Designing a minibinder against an (S)-ureidoglycine aminohydrolase cupin domain

The target was the (S)-ureidoglycine aminohydrolase cupin domain-containing protein from Burkholderiales.

Target sequence: MYCGVWRCEPGHWRIAFGPHEHELFTVLTGRCRVHAASGGWQEAGPGEALYLPPGFEGSFEVLEALTKTYAIVDRG

Starting binder sequence: SEELEEALAQFRRMAKGDGPLFSEVVELLMNSGSKEEFMRKAMDAIRRHMAEDDEDMPYMLRQFKNLLVDMWEAYQAQ

Computed backbone of the complex, before any changes:
Amino acid sequence: MYCGVWRCEPGHWRIAFGPHEHELFTVLTGRCRVHAASGGWQEAGPGEALYLPPGFEGSFEVLEALTKTYAIVDRG
Amino acid sequence: SEELEEALAQFRRMAKGDGPLFSEVVELLMNSGSKEEFMRKAMDAIRRHMAEDDEDMPYMLRQFKNLLVDMWEAYQAQ
Repeated sequence: MYCGVWRCEPGHWRIAFGPHEHELFTVLTGRCRVHAASGGWQEAGPGEALYLPPGFEGSFEVLEALTKTYAIVDRG
Repeated sequence: SEELEEALAQFRRMAKGDGPLFSEVVELLMNSGSKEEFMRKAMDAIRRHMAEDDEDMPYMLRQFKNLLVDMWEAYQAQ
């Protein structure tokens, strides 16, 4: 398991999680959207958290310069 | 192509304007004979350019891996 604080300027890129890879993150500042390959998206702003399950495929979009705390488990 | 230009721009932003790193990765993109060769060499270059005490290194490497796939696929498609 690893965790930290991450900063990122606006942008958008594909993400794909392994079969044993999880992420939980909480936004400190900024705003982001996580788009699912199956369709739809979830947005998070300050104080809001999102969970990305194993095998998740989609994209990560930074709408406003983002600072988030994250925890990742990868047991494969 | 627009897809390649977008992938390169996103890489440059994630690399925080590190010109030497960007140039090295673009050269690898053009000169690698396979996706495996490109991914391996580009990830090694990224590790060399990151500070050894960077708390975000594992997370950043994971994000760079995703961007490199985008770059390779966009380059092969044109």

All structures and changes in binding described here were predicted by computation, and none was measured.

1. The first variant combined M60L, R62D and N66R in binder helix 4. The starting design could not be placed reliably on the target, so the original residues had no assignable partners. Under these mutations, the predicted interface became weaker. The variant also lacked a dependable placement, leaving no contacts to explain the loss.

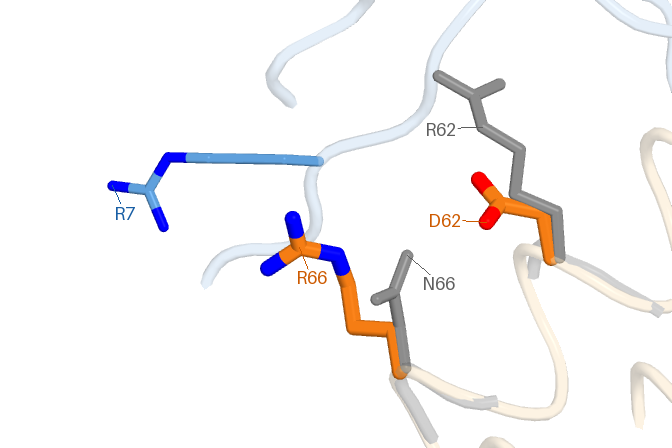
R62D and N66R near target Arg7, with the old binder laid onto the new pose, old side chains in gray, new ones in orange and the target in blue. Here and below, any dashes link polar atoms that lie close in one sampled model; a bond that most other predictions lack is treated as absent in the text.

2. R62V and D70K, again in helix 4 of the starting design, removed a positive charge and reversed a negative one, neither with a known partner. With this pair, predicted binding weakened. The binder's position remained too uncertain to blame either mutation.

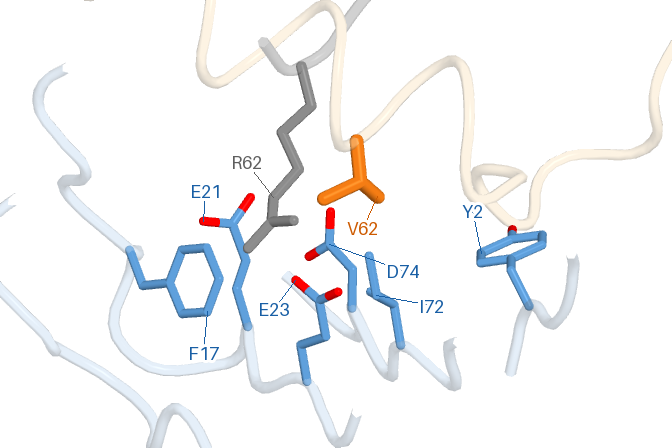
R62V with target Tyr2, Phe17, Glu21, Glu23, Ile72 and Asp74.

3. Q10M in helix 1 came with Y59V and D70E in helix 4, all at positions whose contacts were undefined. Against the target, this variant was predicted to perform worse than the starting design. It had given up a large aromatic side chain, but without a credible binding mode the cause stayed open.

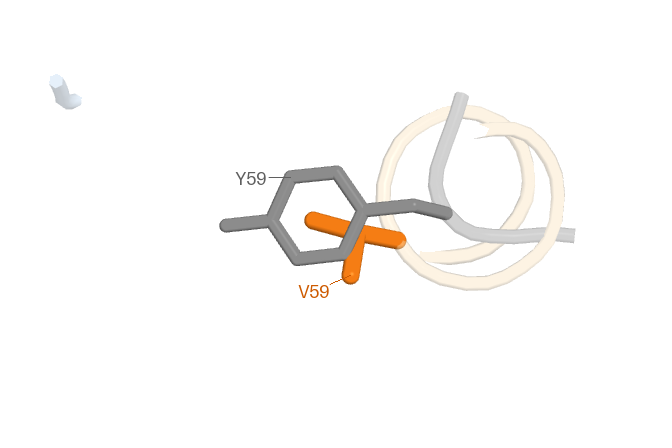
Y59V, with the old binder laid onto the new pose and no target residue close enough to draw.

4. Q10E added an acid to helix 1, while P58A and L67F replaced a proline and enlarged a hydrophobic side chain in helix 4. None of the old residues had established partners. After these mutations, the binder showed a loss in computed affinity relative to the starting design. Again, no trustworthy complex emerged to explain it.

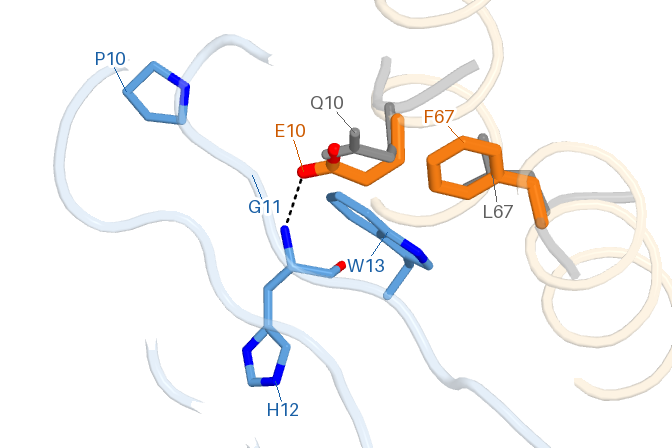
Q10E and L67F with target Pro10, Gly11, His12 and Trp13.

5. R62E alone reversed the charge of binder Arg62, whose surroundings were still undefined. Under R62E, the modelled interface became weaker. The docking stayed uncertain, although the result suggested that an acid suited this position poorly.

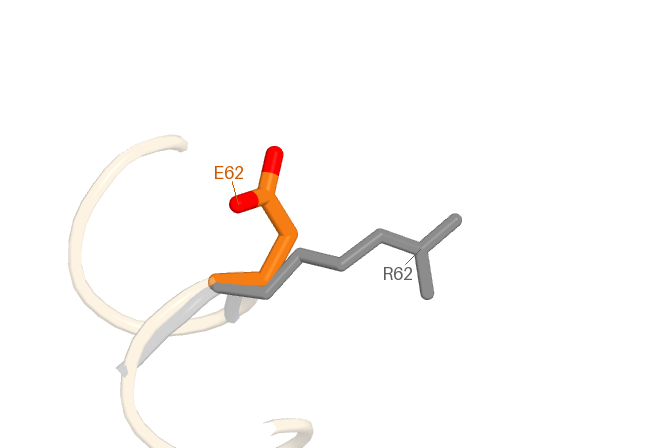
R62E, with the old binder laid onto the new pose and no target residue within drawing distance.

6. R62K and Y75K put lysines at two helix 4 positions that had no assignable contacts in the starting design. With these mutations, predicted binding improved greatly, and the variant became the best design so far. The binder now took up a defined position, with its Lys62 lying against target Phe17 and Ile72 and forming a salt bridge to Glu21. Lysine plausibly suited this mixed site, offering methylenes to the hydrophobic residues and an amine to the acid. Binder Lys75 made no consistent contact, which pointed toward position 62, although this variant did not separate the mutations.

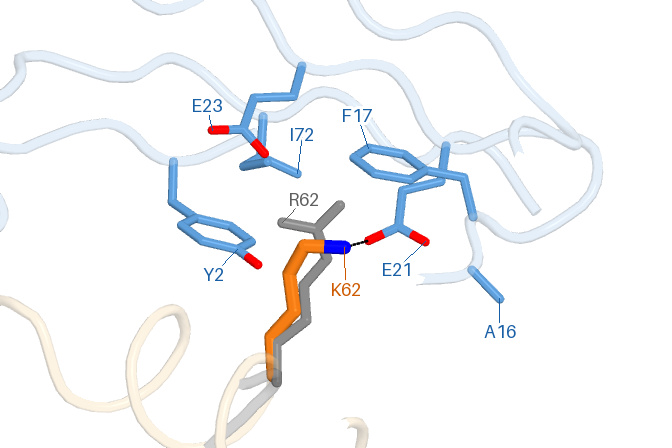
R62K with target Tyr2, Ala16, Phe17, Glu21, Glu23 and Ile72.

7. Q10T, P58R and N66G were added to that design. In helix 1, Gln10 had rested on target Gly11 and Trp13 and hydrogen-bonded to the His12 backbone. In helix 4, Pro58 had touched target Tyr2, and Asn66 target Ile15. Against the target, the variant was predicted to perform far better than the best design so far, and all three mutations were carried forward. Arg58 kept the Tyr2 contact, while Thr10 only grazed target residues 11 to 13 and Gly66 only brushed target Arg14. Elsewhere, binder Arg13 gained a hydrogen bond to the target Pro10 backbone and binder Val69 met Arg14, while binder Met14 left target Trp6. The smaller residues may have let the helices settle more favorably, but no single mutation could be credited.

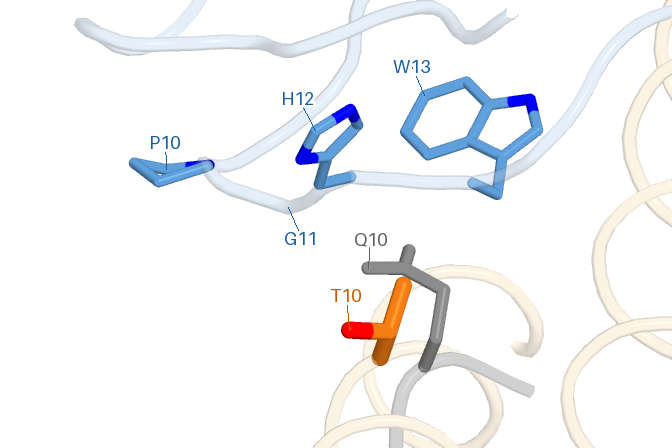
Q10T with target Pro10, Gly11, His12 and Trp13.

8. Y59Q and Q63M changed successive turns of helix 4. Tyr59 had nestled among target Tyr2, Trp6, Glu23, Lys68, Tyr70 and Ile72, hydrogen-bonding to Glu23 and Lys68. Gln63 had lain against target Trp6 and Trp13, with a hydrogen bond to the latter. After these mutations, the binder showed a large loss in predicted affinity relative to the best design so far. It could no longer be placed reliably, perhaps because it had lost the tyrosine's fit, the glutamine's hydrogen bond, or both.

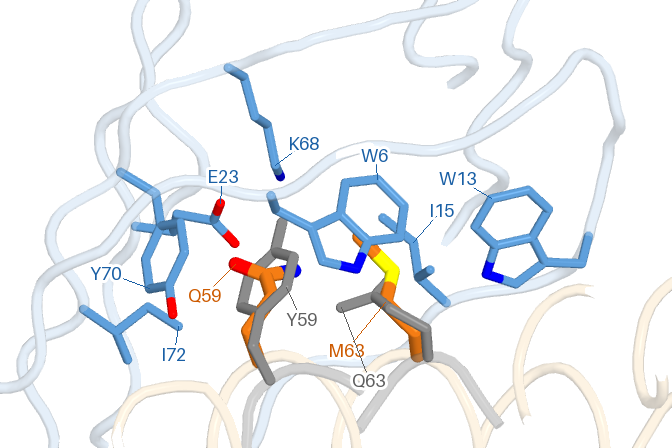
Y59Q and Q63M with target Trp6, Trp13, Ile15, Glu23, Lys68, Tyr70 and Ile72.

9. K62R restored arginine where the binder's lysine had engaged target Phe17, Ile72 and Glu21. Under K62R, the predicted interface became weaker. Arg62 kept Phe17 and formed salt bridges to Glu21 and Glu23, but lost Ile72. The added charge pairing apparently did not make up for poorer packing, and this isolated change supported a role for Lys62 in the gain of variant 6.

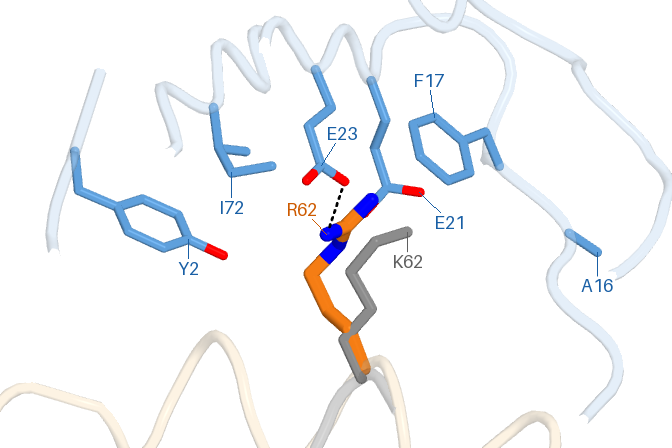
K62R with target Tyr2, Ala16, Phe17, Glu21, Glu23 and Ile72.

10. G66E and V69E put acids on helix 4 beside target Arg14, which Gly66 had skimmed and Val69 had leaned against. With this pair, predicted binding weakened sharply. No dependable complex remained, despite the apparent charge complementarity. Glutamate may have been too large for position 66, or the valine's nonpolar contact may have been needed.

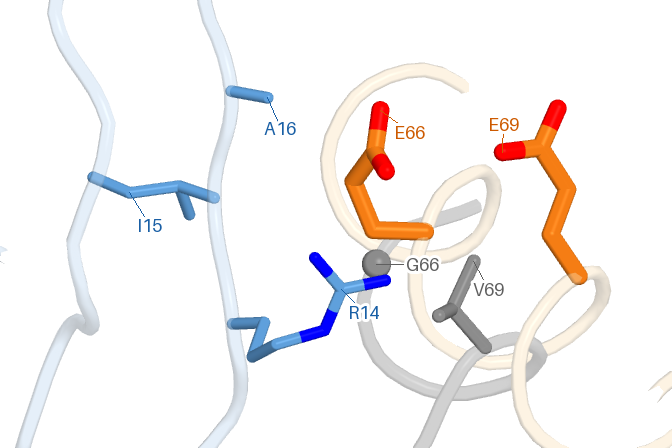
G66E and V69E with target Arg14, Ile15 and Ala16.

11. K62Y replaced the binder lysine that lay on target Phe17 and Ile72 and paired with Glu21. Against the target, the K62Y variant was predicted to perform far worse than the best design so far. The binding mode became uncertain. A rigid, neutral ring could not supply the salt bridge and probably fitted badly where a flexible chain had been.

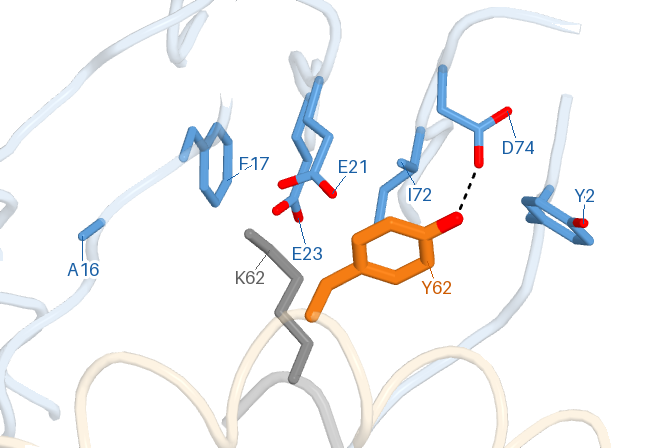
K62Y with target Tyr2, Ala16, Phe17, Glu21, Glu23, Ile72 and Asp74.

12. R58P and Q63N, in helix 4, restored proline where Arg58 had touched target Tyr2 and shortened the amide that met target Trp6 and Trp13. After these mutations, the binder showed roughly the same computed affinity as the best design so far, and they were not kept. Pro58 still touched Tyr2, and Asn63 retained the tryptophan contacts and the Trp13 hydrogen bond, although binder Met60 lost touch with Trp6. Preserving the amide probably made the shortening tolerable.

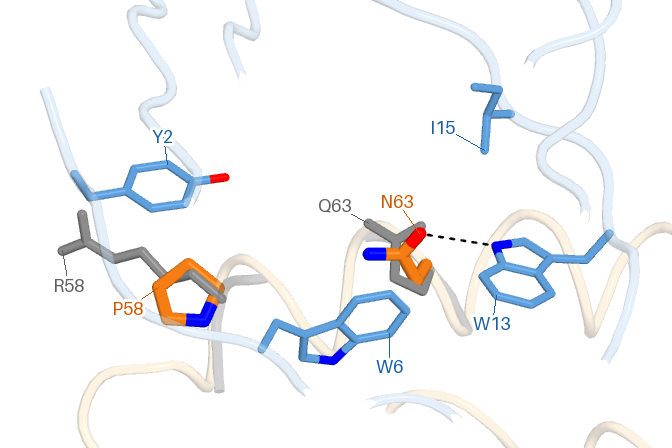
Q63N and R58P with target Tyr2, Trp6, Trp13 and Ile15.

13. M60Q put a polar side chain in helix 4 where methionine had rested on target Trp6. Under M60Q, the modelled interface became neither clearly stronger nor weaker, so Met60 stayed. Gln60 hydrogen-bonded to the same tryptophan, apparently an even trade for the nonpolar contact.

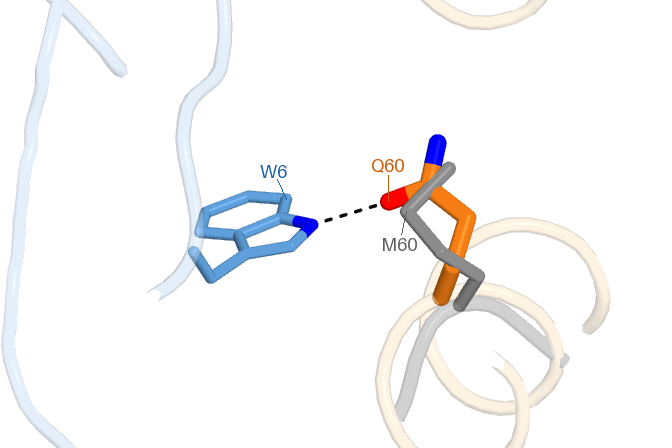
M60Q beside target Trp6.

14. D56W changed the binder loop before helix 4, where Asp56 had hydrogen-bonded to target Tyr70. With D56W, predicted binding weakened. Trp56 lost that bond and made only glancing contact with target Val5, so the large ring seemed to find little surface to bury in return.

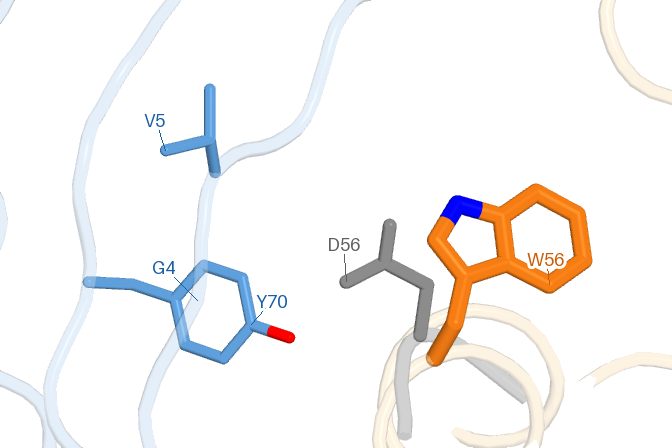
D56W with target Gly4, Val5 and Tyr70.

15. T10Y in helix 1 and G66E in helix 4 enlarged two lightly engaged residues, Thr10 near target Gly11, His12 and Trp13, and Gly66 near target Arg14. Against the target, this variant was predicted to perform far worse than the best design so far. It had no reliable placement. G66E was shared with variant 10, making crowding at position 66 a reasonable suspicion, but it was never tested alone, and the bulky Tyr10 could also have interfered.

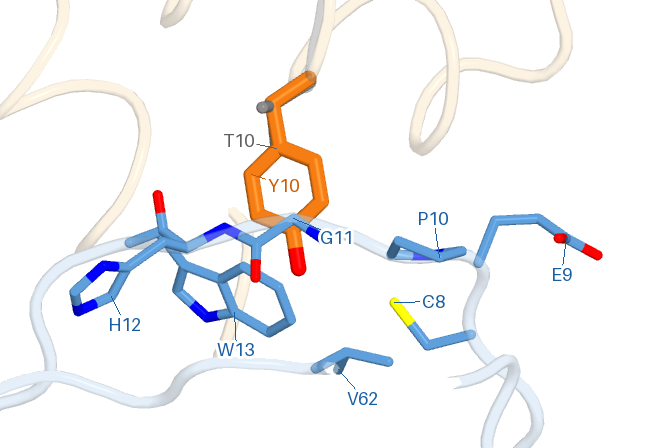
T10Y, with the variant laid onto the earlier design's pose, near target Cys8 through Trp13 and Val62.

16. D56N exchanged an acid for an amide at the binder loop position that hydrogen-bonded to target Tyr70. After D56N, the binder showed a gain in predicted affinity over the best design so far, and the mutation was kept. Asn56 preserved the bond, settled against Tyr70 and added a hydrogen bond to the target Val5 backbone. Unlike charged aspartate, asparagine can donate as well as accept hydrogen bonds, which probably let it engage that strand without the bulk of tryptophan.

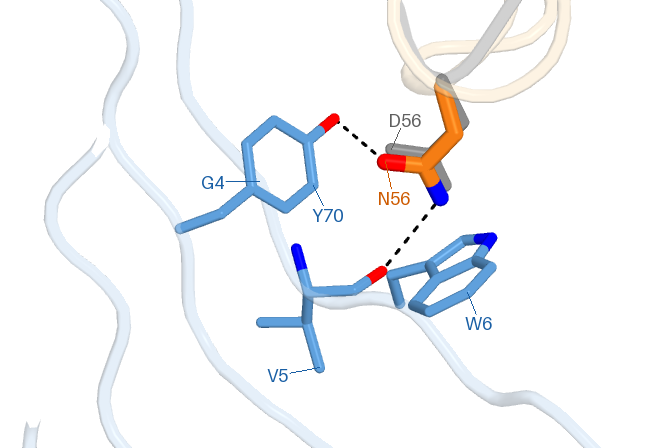
D56N with target Gly4, Val5, Trp6 and Tyr70.

17. R58P, now alone and in the Asn56 design, replaced the helix 4 arginine lying against target Tyr2. Under R58P, the predicted interface stayed about as strong, and Arg58 was retained. Proline touched the same tyrosine, suggesting that charge mattered little here and that the gain in variant 7 owed more to Q10T, N66G or both.

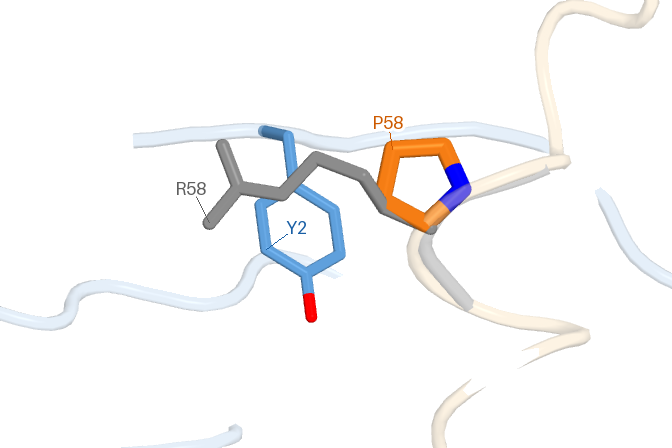
R58P beside target Tyr2.

18. N56W and Y59W put tryptophans in the binder loop and helix 4. Asn56 had bonded to target Val5 and Tyr70, while Tyr59 had sat among the target's aromatic residues and bonded to Glu23 and Lys68. With these mutations, predicted binding weakened greatly. No credible complex remained. Tryptophan at 56 had already been unfavorable alone, and at 59 it probably could not reproduce tyrosine's shape and hydroxyl bonds, though each mutation's share was unresolved.

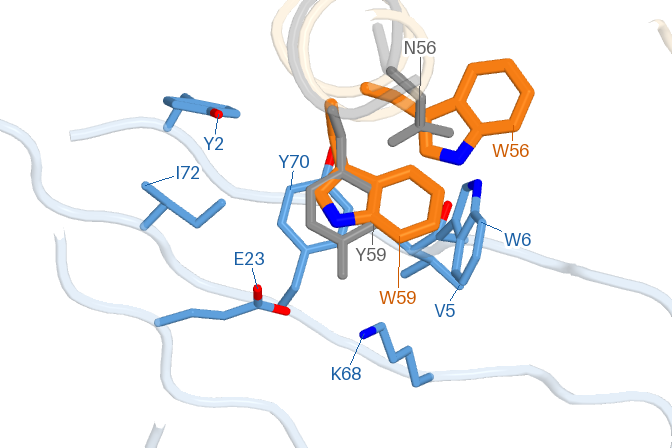
Y59W and N56W, with the variant laid onto the earlier design's pose, near target Tyr2, Val5, Trp6, Glu23, Lys68, Tyr70 and Ile72.

The best design overall was variant 16, carrying Q10T, D56N, P58R, R62K, N66G and Y75K. It had a confidently modelled interface and was predicted to bind far better than the starting design.

Final binder sequence: SEELEEALATFRRMAKGDGPLFSEVVELLMNSGSKEEFMRKAMDAIRRHMAEDDENMRYMLKQFKGLLVDMWEAKQAQ

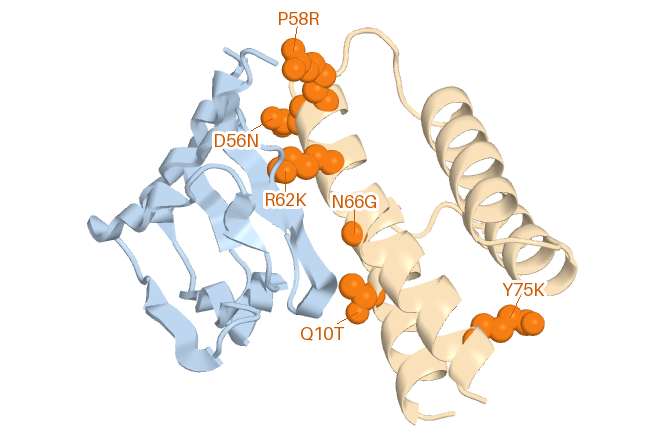
The whole final complex, with the target in pale blue, the binder in pale orange and side chains that differ from the start as orange spheres.

The predictions favored a helix laid against the target's strands, with side chains that combined packing and polar bonding. At its center were a tyrosine at binder position 59, reaching target Glu23 and Lys68 among aromatic rings, and a lysine at 62, crossing target Phe17 and Ile72 to pair with Glu21. An amide at 63 met target Trp6 and Trp13, and an asparagine at loop position 56 linked target Tyr70 and the Val5 backbone.

Around this center, binder Met14 and Leu67 covered target Trp13, and binder Arg13 engaged target Glu9 and the Pro10 backbone. Target Arg14 lay against binder Val69 and formed salt bridges with binder Asp70 and Glu73. None of these surrounding positions was tested alone. Position 58 accepted arginine or proline, and position 60 methionine or glutamine.

The predictions argued against replacing Lys62, even with arginine, and against tryptophan at 56. Less directly, because the evidence came from combined mutations, they favored keeping Tyr59, leaving positions 10 and 66 small, and avoiding a pair of glutamates at 66 and 69 despite the target arginine nearby.